Mutations in a minibinder designed against OsmC

The binder covers a largely helical surface of the osmotically inducible protein OsmC from Bdellovibrionales, where methionine and proline side chains lie beside a group of arginines and a lysine. All structures and outcomes described here are computed, and none has been tested by experiment.

Target sequence: MKTVTTHSLGTDYQETLKIGDFEILLDSEVETGGGDKGPTPHDLLTGALLGCKSMTMRMYAKRKGWDLTGLKLSANQIKVDRKHTRFEVQIQFPDHLDQEQKDRLIDISGRCPVHLSIVGQVDIEAKEAPVD

Starting binder sequence: SEREILEEAIELIREAIEAIKNGDDEGAEELLVQAEEKLEQLRDDEEARELIREIDSLITRFEARRAFGIPVEGLIEDLEEFLEEVEEFAAS

Backbone model:
């Protein structure tokens, strides 16, 4: 797995995420004082969940010989209360899949590593690092 | 026979767990797929269909961990639990 670092761009909210050789710009919405020049951190969390679900479903389908051409996922993150966040995920399946295949793919999507990490026990430690 | 098929699947799963412990991820995945193929021969049985459903999930989780660079050793406990379920079915 790659090391992830951030670098502020000197604006109120803009950050560059560096993930190996990749860069992703983060920002905030204009309504909250940002520039809306990139996704928010919550957008990336939702995107990571959807990407993981889609890739895991495709791995399963490839092994089963099921064609997922046309599969589309979307999601919203909903703050239910200060300790409860809900993700509502919608999956649009191609027409040639039967209901048993769709139900199986939904279940498999709940087995993806990002889903399991979010719903499991999470330990987060922040500590000072030495200056280079 | 049903019992012979289950005993073959059990041995394949045991070998897969040992392959994981020895760092042979590709060999372990192949053994798990072979175990699923054995269980598929029993798909007329409702309990066997649930076992097939479970090993499908475990193989997919194994593939995802490999693809995302996550250590597969984290699945050993889940595979050992699954092995016990197959052994219980074989004994019934």
């Amino acid at each position: 797995m790659k090391t992830v670092t951030t670098h502020s761009l000197g604006t109120d909210y803009q950050e560059t995420l560096k993930i190996g050789d990749f860069e992703i710009l983060l920002d905030s919405e204009v309504e909250t004082g940002g520039g809306d020049k990139g996704p928010t951190p919550h957008d990336l969390l939702t995107g990571a969940l959807l990407g993981c679900k889609s890739m895991t479903m495709r791995m399963y389908a490839k092994r089963k010989g099921w064609d997922l051409t046309g599969l589309k996922l979307s999601a919203n993150q909903i703050k239910v209360d200060r300790k409860h966040t809900r993700f509502e995920v919608q999956i649009q399946f191609p027409d040639h899949l039967d209901q048993e295949q769709k139900d199986r793919l939904i279940d498999i999507s709940g087995r993806c590593p990002v889903h399991l990490s979010i719903v499991g026990q999470v330990d987060i430690e922040a500590k000072e690092a030495p200056v280079d | 026979s049903e019992r012979e098929i289950l005993e073959e699947a059990i041995e394949l799963i045991r070998e897969a767990i040992e392959a994981i412990k020895n760092g042979d991820d590709e060999g372990a995945e192949e053994l798990l797929v072979q175990a699923e193929e054995k269980l598929e021969q029993l798909r007329d049985d409702e309990e066997a269909r649930e076992l097939i459903r479970e090993i499908d999930s475990l193989i997919t989780r194994f593939e995802a961990r490999r693809a995302f660079g996550i250590p597969v050793e984290g699945l050993i406990e889940d595979l050992e639990e699954f092995l016990e379920e197959v052994e219980e079915f074989a004994a019934s």

The binder, 92 residues long, meets this surface mainly through its third helix, with further contacts from the second helix and a loop. Each variant is built on, and compared with, the best design so far, called the working design. Mutations always refer to the binder.

The first variant carries E63→Q. In the starting design, E63 on the third helix forms a salt bridge with target R63. The mutation is predicted to be neutral for binding, and the working design stays as it is. The glutamine only grazes target M59 and R63, so the salt bridge disappears at no evident cost, which suggests that this charge pair contributes little.

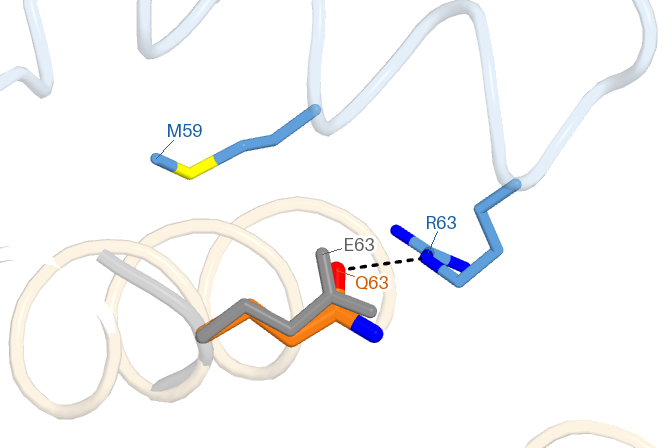
E63→Q beside target M59 and R63, with the old side chain in gray, the new one in orange and target residues in blue. Throughout, dashed lines are the polar contacts of just the one model drawn; the discussion ignores those that don't recur across predictions.

I59→V shortens a third-helix side chain that packs against target R63. In the model, this variant looks like a better binder than the working design, and it takes over that role. Valine still rests on target R63. Binder E36 now packs against the same arginine and binder E40 gains a salt bridge with target K64, while binder D56 loses its bridges to target R63 and R104. The smaller side chain may let the second helix settle against the target.

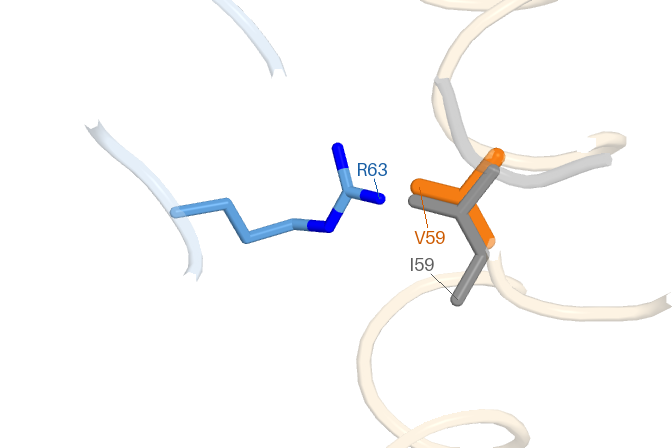
I59→V next to target R63.

The next variant combines E40→K and R65→F. E40, on the second helix, pairs with target K64, and R65, on the third, has only marginal contact with target P113. Predicted recognition of the target is poorer, and neither mutation is kept. F65 packs on the proline, but K40 places a positive charge near target K64, and binder E36 also loses its bridge to that lysine. Repulsion is a plausible cause, although the two mutations are not tested separately.

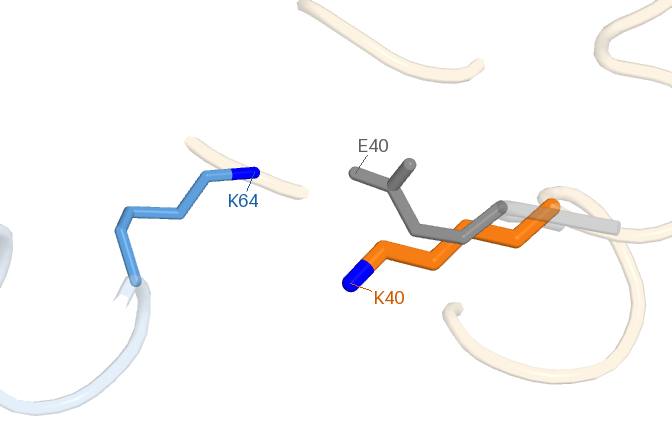
E40→K next to target K64.

T60→W and A64→Y enlarge two residues a turn apart on the third helix. T60 packs against target Y60 and I108 and hydrogen-bonds to target R63, while A64 lies on target P113. The change is predicted to hurt binding severely and is discarded. The model finds no reliable placement for the binder, so no new contacts can be described. There is probably too little room for two large rings, though either one might be responsible.

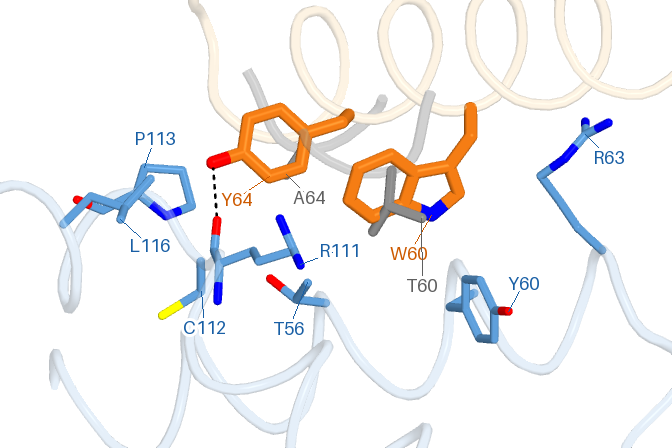
T60→W and A64→Y among target residues including Y60, R63, R111 and P113.

F68→L replaces the aromatic ring near the end of the third helix, which packs against target C52, M55, M59 and P113. The mutation is computed to be unfavorable for binding, and phenylalanine stays. Of those partners, leucine reaches only P113. It is also hydrophobic, but it appears to lack the length and broad face needed to cover the sulfur-containing side chains as well.

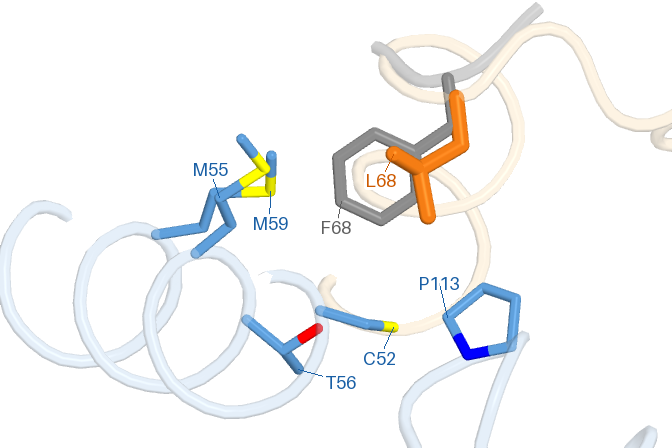
F68→L with target C52, M55, T56, M59 and P113.

Another variant pairs E36→D with F68→Y. E36, on the second helix, packs on target R63 and forms salt bridges with R63 and K64, while F68 covers the nonpolar patch just described. This variant is expected to be a far worse binder than the working design and is set aside. Tyrosine keeps the ring's contacts and adds a hydrogen bond to target T56. The shorter D36 retains only the bridge to target R63, and binder E40 also loses hold of K64. The loss could reflect the unpaired lysine, the cost of burying a hydroxyl group, or both.

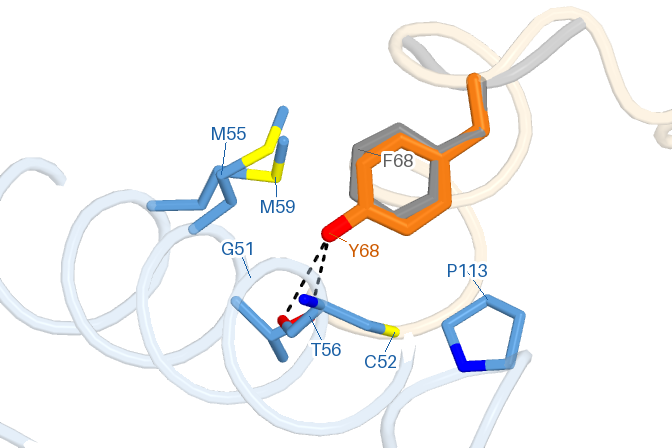
F68→Y with target C52, M55, T56, M59 and P113.

E63→R and A67→L are introduced together on the third helix, where E63 pairs with target R63 and A67 packs on target M59. Modelled recognition of the target is much poorer, so the working design is unchanged. Both new side chains pack on M59, but the introduced arginine lies close to the target's own R63, which loses contacts with binder E36, D56 and V59. Like charges may be displacing this much-used target residue, and crowding by the leucine could contribute.

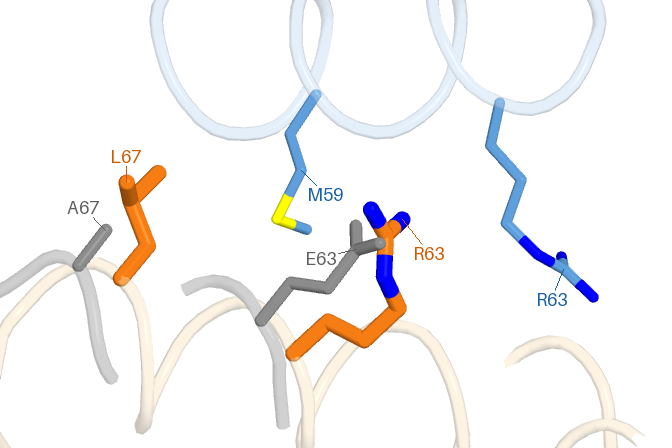
E63→R and A67→L beside target M59 and R63.

F68→V puts a small, branched side chain in place of the ring that spans target C52, M55, M59 and P113. The change is predicted to hurt binding greatly and is not retained. No dependable model of the complex emerges. Valine is shorter than leucine and fares worse, consistent with a position that needs enough bulk to cover the patch.

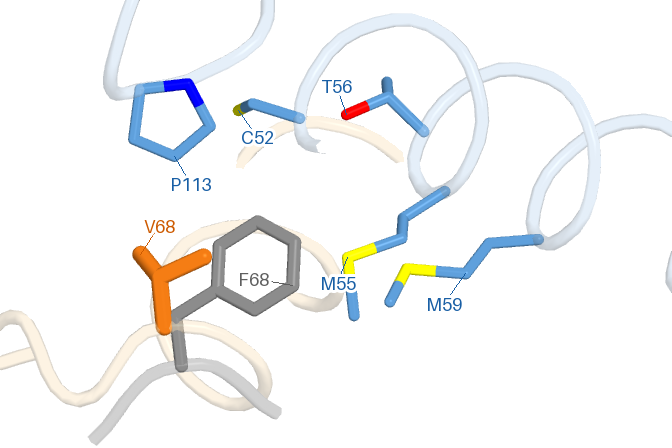
F68→V with target C52, M55, T56, M59 and P113.

E63→D shortens the acid that forms a salt bridge with target R63. The mutation is unfavorable for predicted binding and is dropped. Aspartate keeps the bridge, and binder D56 regains its own to target R63 and R104, though binder E36 no longer packs on R63. These contacts do not readily explain the result. Since glutamine is tolerated here, side-chain length or aspartate's lower preference for helices may matter more than charge.

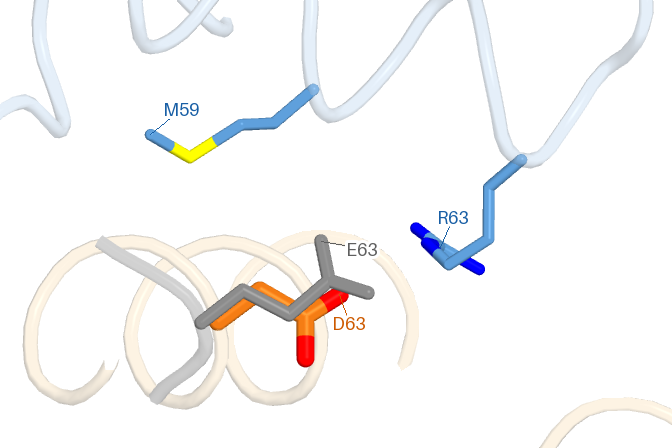
E63→D beside target M59 and R63.

E63→D is then combined with F68→L, altering both the partner of target R63 and the ring on the nonpolar patch. The variant looks, by prediction, like a much worse binder than the working design, which remains in place. D63 now scarcely reaches target M59 and R63, and L68 packs on M55 and P113 but misses C52 and M59. Each mutation is unfavorable alone, and their costs seem to accumulate.

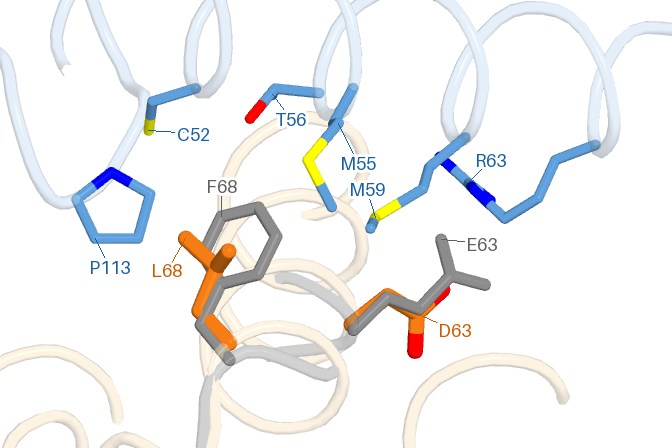
F68→L and E63→D with target C52, M55, M59, R63 and P113.

E36→M substitutes a nonpolar chain for the glutamate that packs on target R63 and pairs with R63 and K64. Computed recognition of the target is poorer, and the glutamate is kept. Methionine preserves the packing but can form neither salt bridge. The position therefore seems to need a negative charge, and the earlier aspartate, which misses K64, hints that reach matters too.

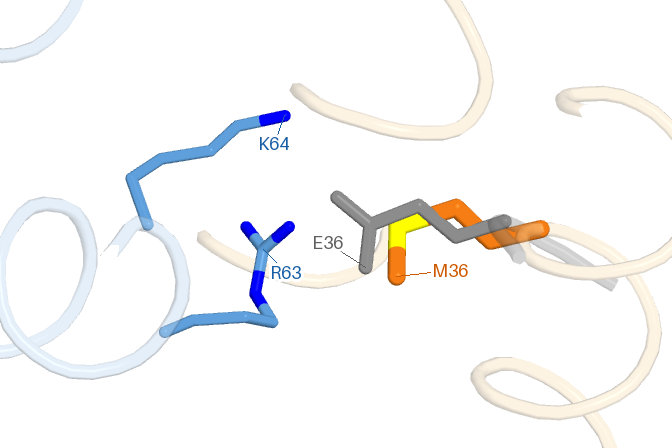
E36→M beside target R63 and K64.

D56→G removes a third-helix side chain that packs against and hydrogen-bonds to target Y60 and forms a salt bridge with K64. The residue also makes a backbone hydrogen bond with target R63. The change is predicted to help binding, and the variant becomes the working design. Only the backbone hydrogen bond survives, and binder E36 stops packing on R63, so the contacts alone do not account for the gain. One possibility is that stripping water from the aspartate costs more than its interactions repay.

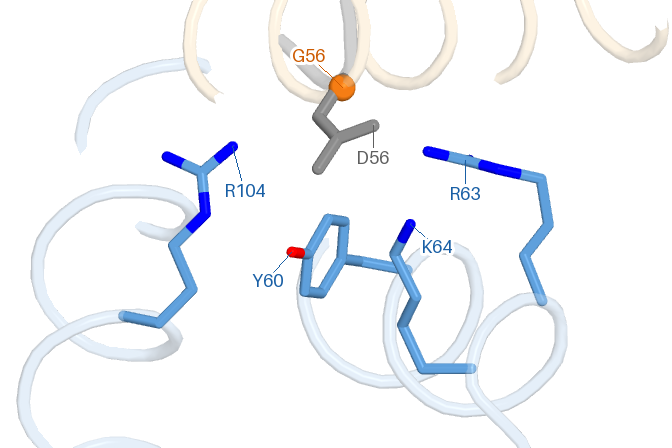
D56→G among target Y60, R63, K64 and R104.

The following variant carries S57→D and E63→Q, both on the third helix. S57 lies at the edge of contact with target R104, D107, I108 and R111, while E63 packs on and pairs with target R63. Together the mutations are predicted to be favorable for binding, and both enter the working design. D57 forms salt bridges with R104 and R111 and packs on the latter, despite lying near the like-charged D107. Q63 hydrogen-bonds to target R63. Because E63→Q alone is neutral in the starting design, the aspartate is the likelier source of the gain.

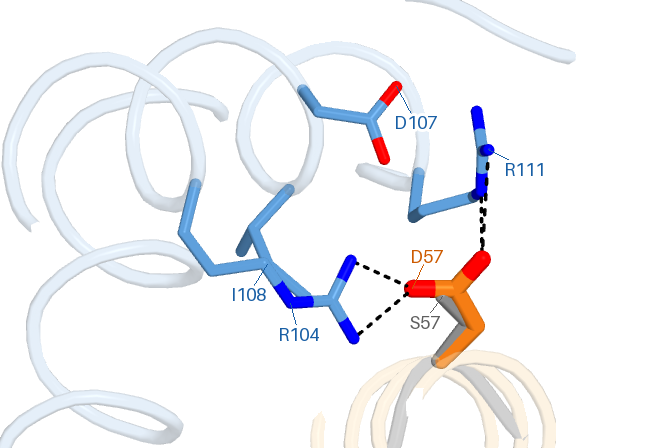
S57→D among target R104, D107, I108 and R111.

D57→Q exchanges the acid that bridges target R104 and R111 for a longer, neutral amide. In the model, this variant looks like a far worse binder than the working design, so aspartate stays. Glutamine hydrogen-bonds to target D107 and R111 and still packs on R111, but both salt bridges vanish, as does the backbone hydrogen bond between binder R53 and target R104. Neutral hydrogen bonds appear to be a poor substitute for a negative charge between these arginines.

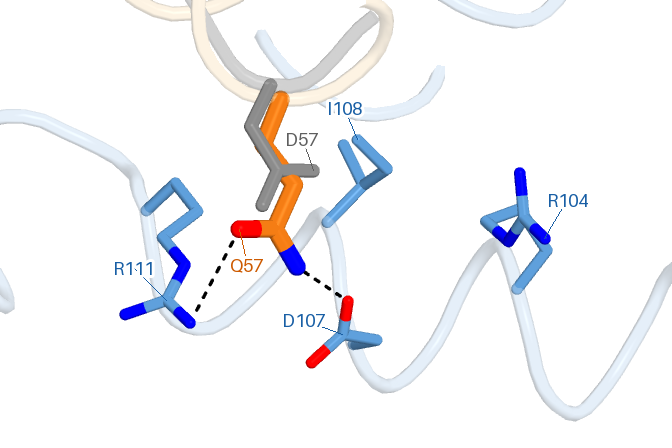
D57→Q among target R104, D107, I108 and R111.

F68→V is now made in the updated working design, whose ring still packs on target C52, M55, M59 and P113. Predicted recognition of the target is much poorer, and the mutation is again rejected. This time the complex can be modelled, with valine touching only P113. The gains elsewhere on the helix apparently cannot compensate for uncovering the cysteine and methionines.

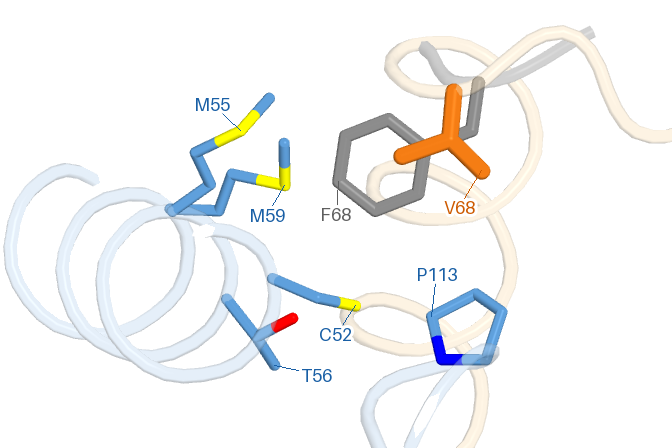
F68→V in the updated design, with target C52, M55, T56, M59 and P113.

R53→Q is paired with F68→Y. R53, on the third helix, makes a backbone hydrogen bond with target R104, and F68 occupies the nonpolar patch. The change is expected to hurt binding and is not adopted. Q53 keeps the hydrogen bond and adds packing on R104, while Y68 keeps the ring's contacts and again bonds to target T56. The contacts offer no clear explanation. Both tyrosine variants fare worse, which casts suspicion on the hydroxyl group, but each carries a second mutation.

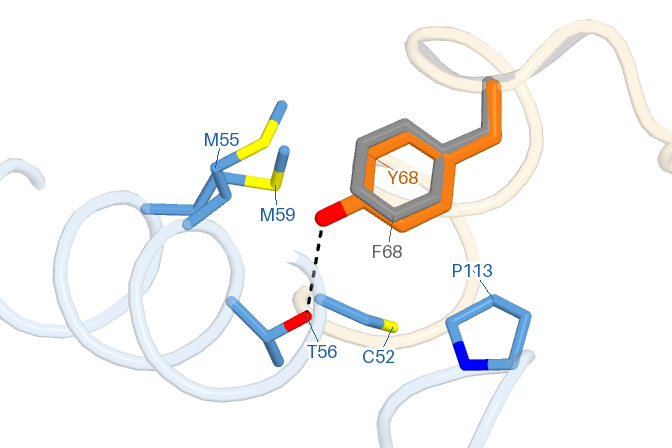
F68→Y in the updated design, with target C52, M55, T56, M59 and P113.

The best design overall carries D56→G, S57→D, I59→V and E63→Q. It is predicted to bind far better than the starting design, and its interface is modelled with confidence.

Final binder sequence: SEREILEEAIELIREAIEAIKNGDDEGAEELLVQAEEKLEQLRDDEEARELIREIGDLVTRFQARRAFGIPVEGLIEDLEEFLEEVEEFAAS

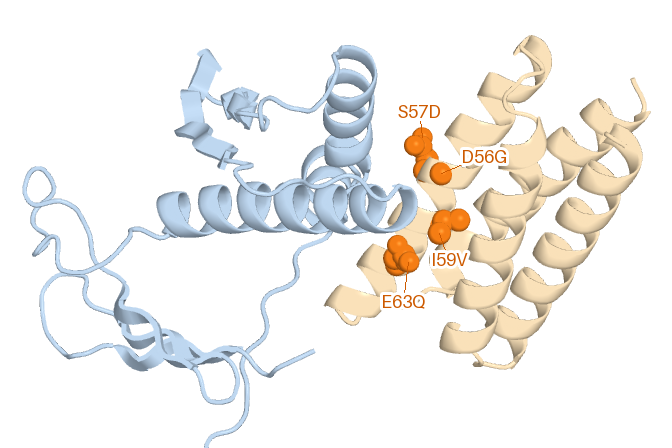
The final complex, with the target in pale blue, the binder in pale orange and side chains that differ from the start as orange spheres.

Against this target, the predictions favor a phenylalanine at binder position 68, covering target C52, M55, M59 and P113, together with well-placed acids: aspartate at 57 between target R104 and R111, and glutamates at 36 and 40 facing the target's R63 and K64 pair. Elsewhere on the third helix they favor compact residues, with glycine at 56, valine at 59 and the original threonine and alanine at 60 and 64, while position 63 accepts glutamine or glutamate. They disfavor smaller aliphatic side chains at 68, loss of the acids at 36 or 57, and aspartate at 63. With less certainty, since the evidence comes from paired mutations, they also disfavor tyrosine at 68, large rings at 60 and 64, and positive charges facing target R63 or K64.